The target is an integrase DNA-binding domain-containing protein from Enterobacterales.

Target sequence: MKLTDLAIKRAKPKEKTYTLADGNGLSLLIDTNGSKGWRYRYQFAGKTKMISLGIYPVVTLNEARTQGASIL

Starting minibinder sequence: DNLEEAVRPVMVTKDERLKRLARRLARALRELLKRYPGYSFFIALDNSGEIPVFVKDPSGKPHVLVFSPKEFERFVKVVERLA

Predicted starting complex, target first:
């Protein structure tokens, strides 16, 4: 199921970093300090690589989705 | 077309030199691409420390160029000459 702003706001830090998937290569990494960073997976030369798209909420869910879509 | 949006992904770095190079590239690409309407781009940093530049052409087809830090600096200079 795709993320919602409510689900993101409710996501609490844990002892280890974890991710919440939005689909289509986009995910949100929840750091142990509570920072929420956007990640996008892409393929290059047969390898899976990952970029950062910025920090929630400075980069909103819609902005992250839009930038991820520009890769597809 | 916002220059800030084009560089936002790479600005996650703490490397101030890389930030300055990325801003230089974004400005130069924006100038160059005025001659080629319909292109868009953004600059990022991947988990291996390489710098992908994502480009979407006027037909909507995506392209990516992946640079090492040295290659990125050379590319910035080339684009500045062309702009």
């Amino acid at each position: 199921m795709k993320l919602t702003d409510l689900a993101i706001k409710r996501a609490k830090p844990k002892e280890k970093t974890y991710t919440l998937a939005d689909g289509n290569g986009l995910s949100l990494l929840i750091d142990t300090n509570g920072s929420k960073g956007w990640r996008y997976r892409y393929q290059f030369a047969g390898k899976t690589k990952m970029i950062s798209l910025g920090i929630y909420p400075v980069v909103t869910l819609n902005e992250a989705r839009t930038q991820g879509a520009s890769i597809l | 077309d916002n220059l800030e949006e084009a560089v936002r992904p790479v600005m996650v770095t703490k490397d101030e030199r890389l930030k300055r190079l990325a801003r230089r590239l974004a400005r130069a690409l924006r100038e160059l691409l005025k001659r080629y309407p319909g292109y868009s781009f953004f600059i990022a940093l991947d988990n291996s420390g390489e710098i992908p530049v994502f480009v979407k052409d006027p037909s909507g087809k995506p392209h990516v160029l992946v640079f090492s830090p040295k290659e990125f600096e050379r590319f910035v200079k080339v684009v500045e000459r062309l702009a």

All structures and binding outcomes described here come from computation, and none has been measured.

The first mutant changes a binder loop, with L to A at position 45 and D to E at position 46. In the starting design, which is the initial baseline, L45 only grazes target M50, I51 and S52, while D46 hydrogen-bonds to target Y42 and forms a salt bridge with target K49. Predicted affinity is lower. E46 keeps both polar interactions, but neighboring binder N47 loses its hydrogen bonds to the backbone of target M50. One or both mutations may disturb how the loop lies against the target's strand.

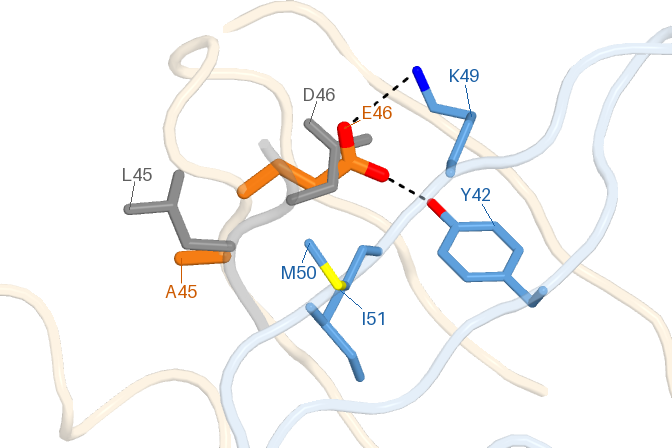
D to E at position 46 and L to A at position 45, with old side chains in gray, new ones in orange, and target Y42, K49, M50 and I51 in blue. Each close-up shows one of several predicted models, with close polar atoms joined by dashes; the text counts only contacts that most of the models share.

The next mutant combines F to Y at position 42 with K to Q at position 56. Binder F42, on the first strand, rests against target I51, Q67 and I71, and K56, on the second, hydrogen-bonds to the backbone of target A69 and S70. The pair ranks worse. The new tyrosine bonds to target S70 in place of the old packing, and Q56 merely brushes that serine. The new bond probably fails to repay what is lost.

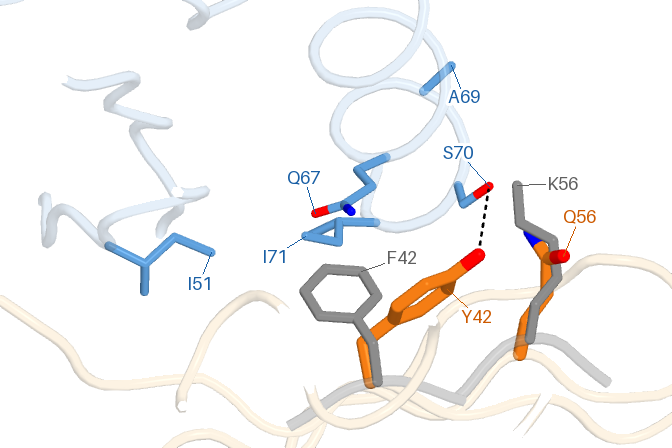
F to Y at position 42 and K to Q at position 56, beside target I51, Q67, A69, S70 and I71.

In the binder's first helix, R to E at position 8 reverses the charge of a residue that lies against target V59. The mutation is predicted to weaken binding. E8 finds no lasting partner, and the binder shifts, losing the hydrogen bond from its D46 to target Y42. The arginine may help set the orientation of the whole binder.

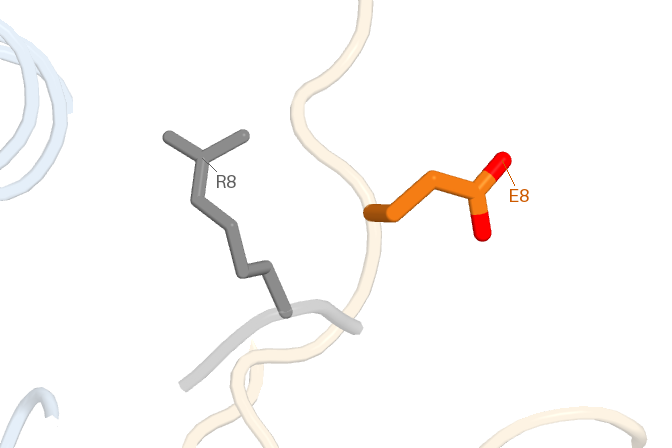
R to E at position 8, with the old binder superimposed on the new pose.

F to W at position 54 and V to I at position 66 enlarge two strand residues. Binder F54 contacts target Y42, I51 and I71, and V66 contacts target F44. This mutant ranks far worse. It cannot be placed reliably on the target, so its contacts are unknown. Crowding by the bulky indole is plausible, although neither mutation is tested alone.

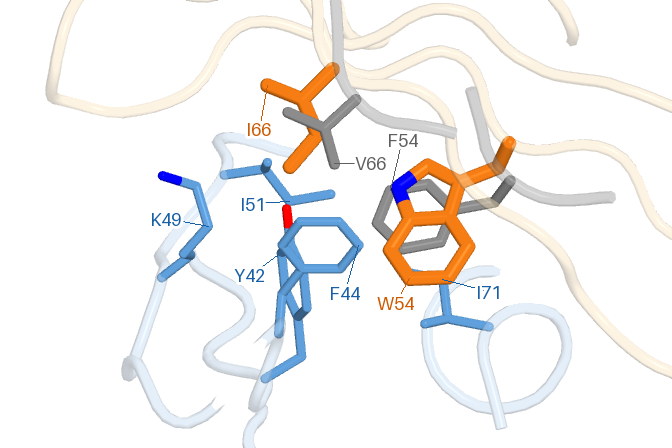
F to W at position 54 and V to I at position 66, with target Y42, F44, I51 and I71.

N to I at position 47 replaces a binder loop residue that touches target M50 and hydrogen-bonds to its backbone through both main chain and side chain. The change is predicted to stabilize the complex, and it enters the baseline. I47 retains the main-chain bond and packs against target R39 as well as M50. Binder L45 gains a backbone bond to target S52, though D46 gives up its salt bridge to target K49. A β-branched side chain favors an extended backbone, which may help the loop pair with the target's strand.

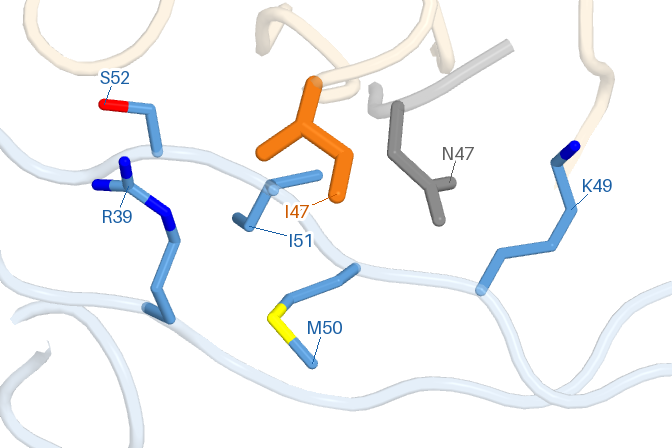
N to I at position 47, alongside target R39, M50 and S52.

On this baseline, E to P at position 50 removes a loop carboxylate that pairs with target K49. Predicted affinity is much lower. P50 makes no persistent contact, and the hydrogen bonds from binder L45 to target S52 and from binder D46 to target Y42 disappear. Proline likely does harm in two ways, by removing the charge and by bending the loop out of its binding shape.

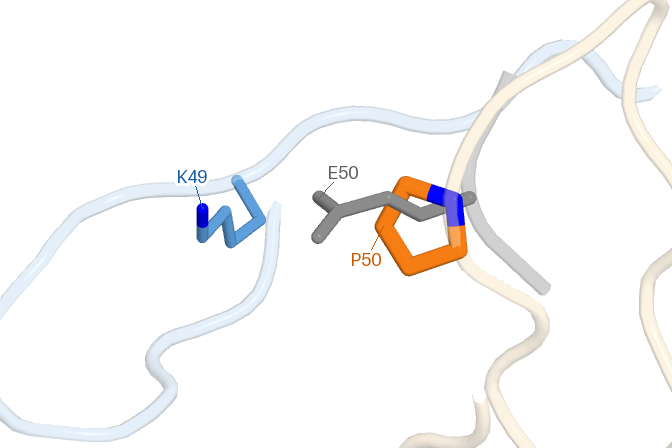
E to P at position 50, near target K49.

Another mutant carries K to L at position 56 and L to R at position 65. Binder K56 now hydrogen-bonds to the backbone of target S70 and L72, while L65, on the third strand, skims target F44. Together the mutations are predicted to destabilize the complex. R65 is as peripheral as the leucine it replaces, and L56 hardly reaches target S70. A leucine side chain cannot donate hydrogen bonds, so their loss is the more evident explanation, though R65 may contribute.

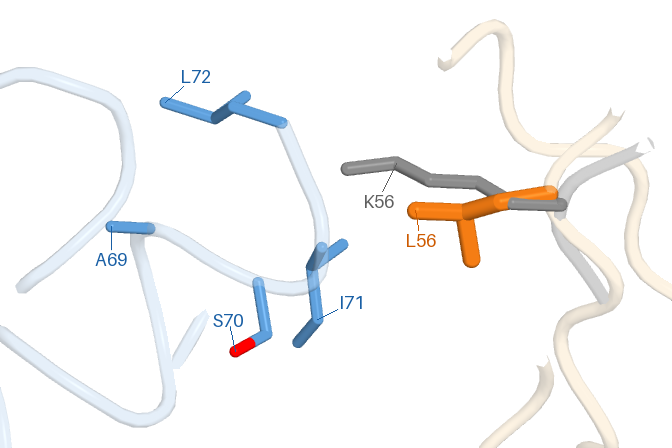
K to L at position 56, next to target A69, S70, I71 and L72.

D to M at position 46 puts a flexible nonpolar side chain where the binder's aspartate hydrogen-bonds to target Y42. This single mutation is predicted to weaken binding greatly, and no dependable bound arrangement emerges. Methionine is a poor hydrogen-bond acceptor, so the result suggests that the loop relies on a polar anchor to the tyrosine hydroxyl. The aspartate may also help shape the loop itself.

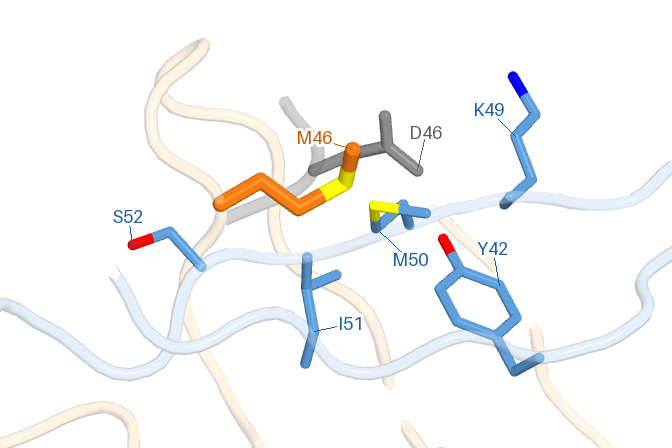
D to M at position 46, with target Y42, K49, M50, I51 and S52.

A to L at position 6 comes together with V to Q at position 66. Binder A6, in the first helix, has no regular target contact, and V66 leans on target F44. Predicted affinity is higher, and both mutations join I47 in the baseline. Q66 preserves the F44 contact and adds a hydrogen bond to target Y42, while L6 remains off the interface. Glutamine seems to suit the site because its methylenes can pack while its amide reaches a polar partner. An indirect benefit from L6 cannot be excluded.

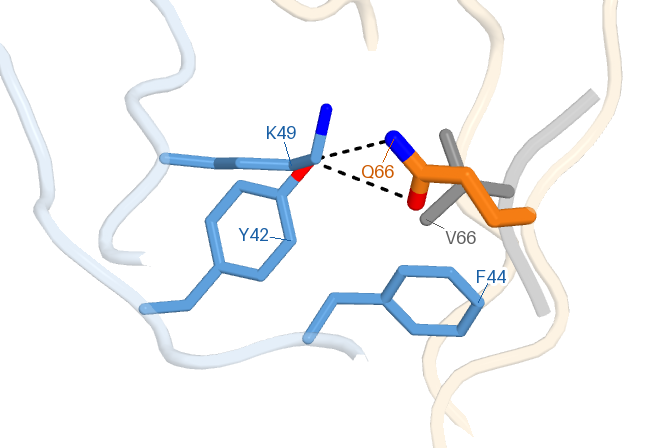
V to Q at position 66, facing target Y42, F44 and K49.

The following mutant alters the binder's first strand, with S to A at position 40 and F to Q at position 42. S40 has no settled partner, and F42 lies against target Q67, S70 and I71. The pair is predicted to strengthen binding and is carried forward. A40 touches target L72, and Q42 packs against target I71 and L72 while hydrogen-bonding to the backbone of S70 and L72. Binder K56 loses its own bond to S70. The end of the target chain appears to reward a mix of packing and backbone recognition, though the credit cannot be divided between the mutations.

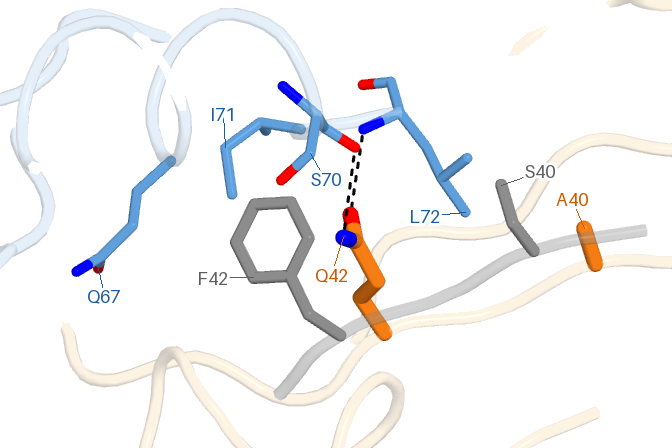
F to Q at position 42 and S to A at position 40, with target Q67, S70, I71 and L72.

P to Q at position 9 and P to L at position 52 replace two binder prolines. In the updated baseline, helical P9 meets target I71, and P52, on the second strand, meets target Y42. The mutant ranks far worse. Q9 contacts target I51 and I71 and bonds to Q67, and L52 still reaches Y42. However, binder Q42 loses its bond to target S70, and binder L45 its bond to target S52. The larger side chains may push these other contacts out of register.

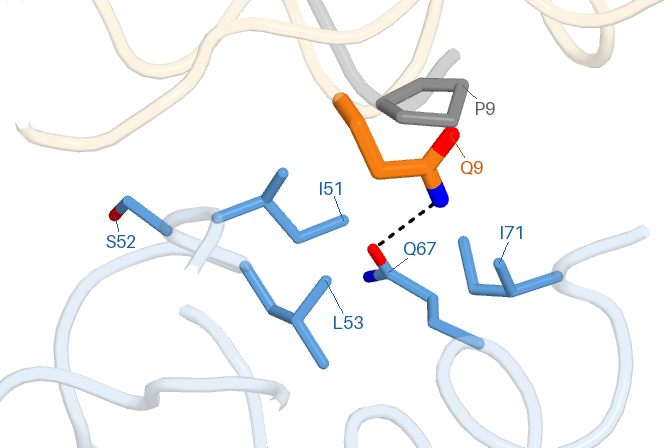
P to Q at position 9, among target I51, L53, Q67 and I71.

V to Y at position 12 is paired with D to L at position 46. Binder V12, in the first helix, sits against target S52 and L53, while D46 both touches and hydrogen-bonds to target Y42. The combination is predicted to destabilize the complex severely, leaving the binder's placement uncertain. As with methionine at position 46, loss of the polar anchor could suffice, so little can be concluded about tyrosine at position 12.

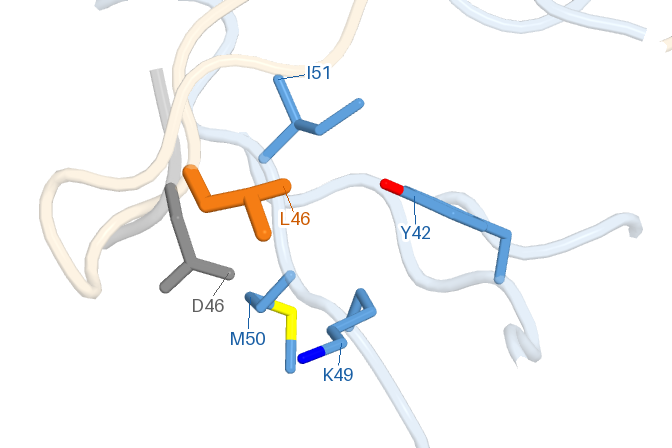
D to L at position 46, beside target Y42, K49, M50 and I51.

A related mutant joins L to V at position 45 with D to L at position 46. The original binder residues hydrogen-bond to the backbone of target S52 and to target Y42, respectively. Predicted affinity is again far lower, with no trustworthy structure of the complex. Valine could in principle keep a bond made by the main chain, so the missing aspartate is the likelier cause.

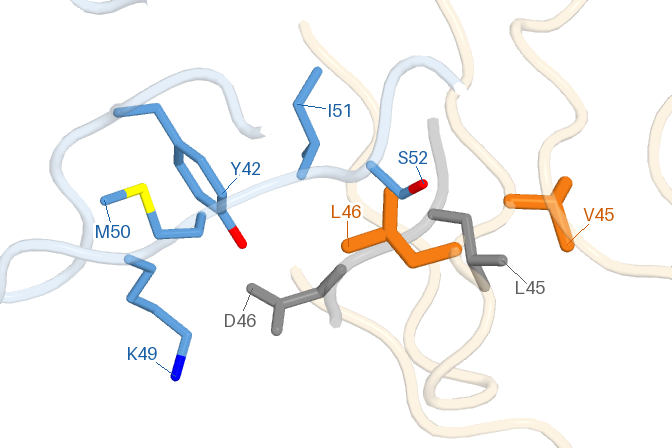
D to L at position 46 and L to V at position 45, overlaid on the baseline pose near target Y42, K49 and S52.

On the binder's second strand, P to E at position 52 accompanies F to L at position 54. Both original residues press against target Y42, and F54 also reaches target I51 and I71. This mutant ranks much worse, and its binding geometry is unresolved. Adding a charge while removing an aromatic ring probably spoils the fit to this largely nonpolar patch, but there are no contacts to confirm it.

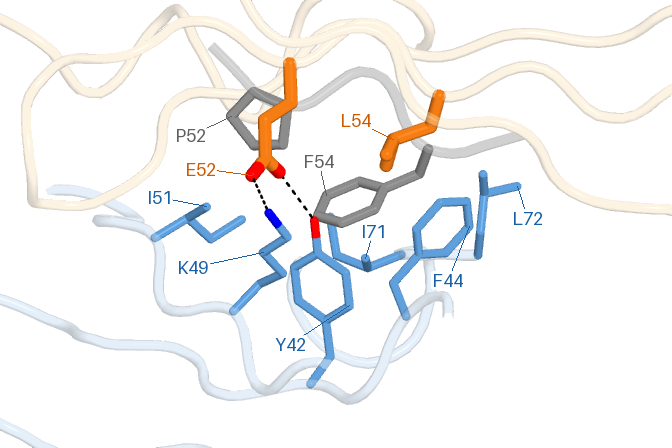
F to L at position 54 and P to E at position 52, with target Y42, F44, I51 and I71.

Q to W at position 42 is then combined with F to L at position 54. Binder Q42 bonds to the backbone of target S70 and L72, and F54 spans target Y42, I51 and I71. The mutations are predicted to weaken binding sharply. W42 lies against target S70 and I71 without the hydrogen bonds, while L54 keeps both isoleucine contacts but falls short of the target's tyrosine. Either loss could matter, and extra bulk at one site does not seem to offset reduced reach at the other.

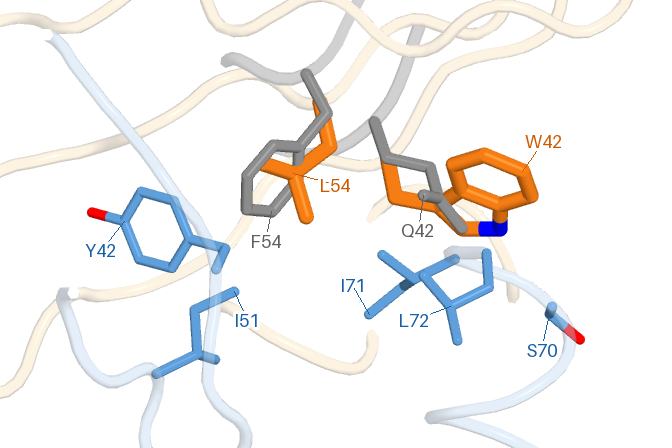
F to L at position 54 and Q to W at position 42, against target Y42, I51, S70, I71 and L72.

P to N at position 9 exchanges the binder proline touching target I71 for a small amide. Predicted affinity is lower. N9 contacts target I51 and hydrogen-bonds to Q67, but binder V12 and L45 both lose their hold on target S52. As in the mutant with glutamine here, a new local bond appears to come at the expense of backbone pairing elsewhere.

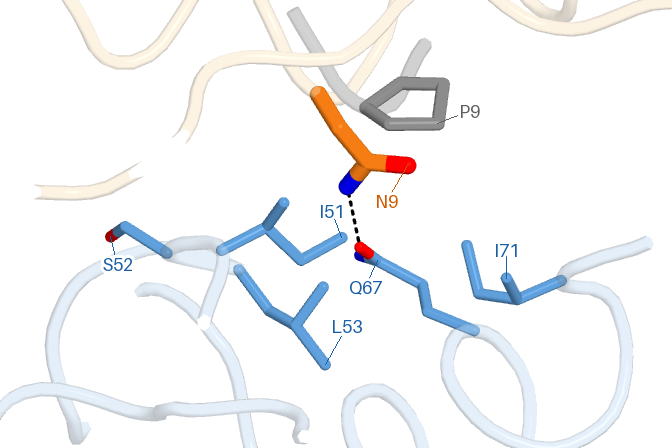
P to N at position 9, near target I51, S52, Q67 and I71.

R to W at position 8 installs a large aromatic ring where the binder's arginine now rests on target Q67. The mutant ranks far worse. W8 spreads over target L53, Q67 and I71, while binder P9 parts from target I71 and binder V12 from target S52. The indole may displace its helical neighbors, showing how one residue can gain contacts while the interface as a whole suffers.

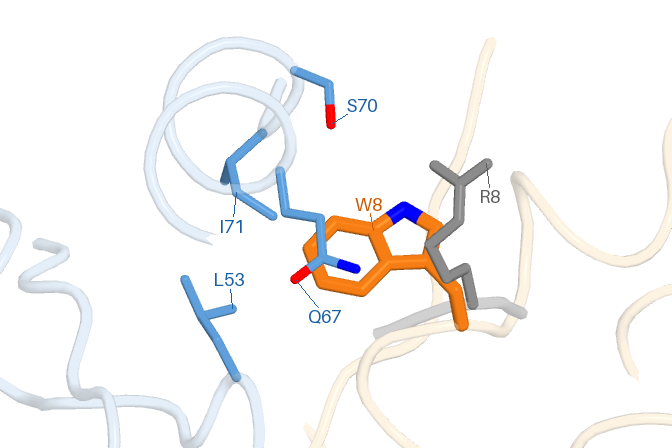
R to W at position 8, with target L53, Q67, S70 and I71.

R to E at position 8 and P to E at position 9 place adjacent acids where the binder touches target Q67 and I71. The pair is predicted to destabilize the complex. E8 keeps only a glancing contact with Q67, and E9 has no consistent partner. Carboxylates are costly to strip of water, which may explain why neither settles against these uncharged residues.

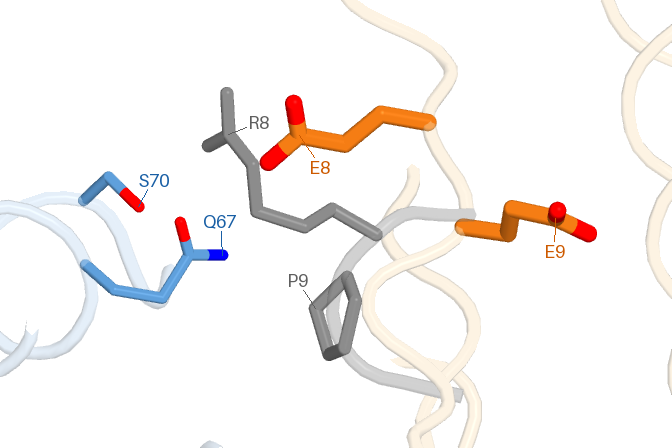
P to E at position 9 and R to E at position 8, with the old binder superimposed on the new pose near target Q67 and S70.

Q to L at position 42 and Q to V at position 66 swap two binder glutamines for nonpolar residues. Q42 hydrogen-bonds to the backbone of target S70 and L72 and touches I71 and L72, while Q66 bonds to target Y42 and leans on F44. Predicted affinity is much lower. L42 keeps the contact with target I71 and V66 the one with target F44, but neither side chain can form the hydrogen bonds. Binder K56 gains a bond to the backbone of target L72, while binder P9 parts from target I71. Packing alone seems unable to replace the amides, though the share of each position is unknown.

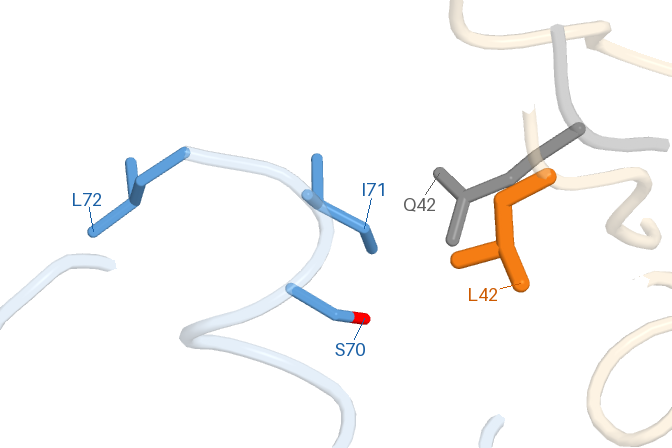
Q to L at position 42, beside target S70, I71 and L72.

The best design overall is the baseline carrying A to L at position 6, S to A at position 40, F to Q at position 42, N to I at position 47 and V to Q at position 66. It ranks far better than the starting design, and its interface is modelled with confidence.

Final minibinder sequence: DNLEELVRPVMVTKDERLKRLARRLARALRELLKRYPGYAFQIALDISGEIPVFVKDPSGKPHVLQFSPKEFERFVKVVERLA

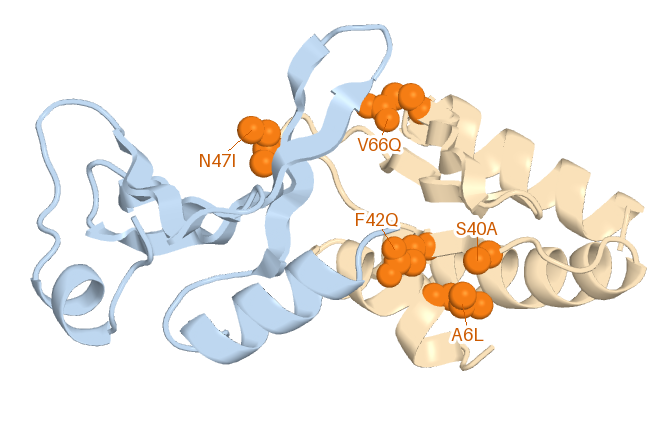
The whole final complex, with the target in pale blue, the binder in pale orange and the side chains that differ from the start as orange spheres.

The predictions favor a binder that surrounds target Y42 with both packing and hydrogen bonds. Binder P52, F54 and V64 supply the packing, with F54 extending to target I51 and I71 and V64 to target F44. Binder D46 and Q66 supply the hydrogen bonds. The evidence is clearest for aspartate at position 46, since every mutant with a nonpolar residue there ranks far worse. Phenylalanine appears to be the preferred size at position 54, although its replacements are tested only alongside other mutations.

Along the target strand from K49 to S52, the models prefer a loop that pairs backbone to backbone through binder positions 45 and 47, with a branched hydrophobic residue at 47 and an acid, rather than proline, at 50 opposite target K49. At target S70 to L72, they favor a small nonpolar residue at binder position 40 together with an amide at 42 that can bond to the backbone. Those contacts involve the end of the target sequence shown and might differ in a longer protein. In the binder's first helix, no tested replacement improves on R8, P9 or V12.

Predicted affinity tends to fall when hydrogen-bonding side chains at binder positions 42, 46 or 56 give way to nonpolar ones, when acids or bulky rings enter the contact face of the helix, or when a new local contact costs the loop its backbone pairing.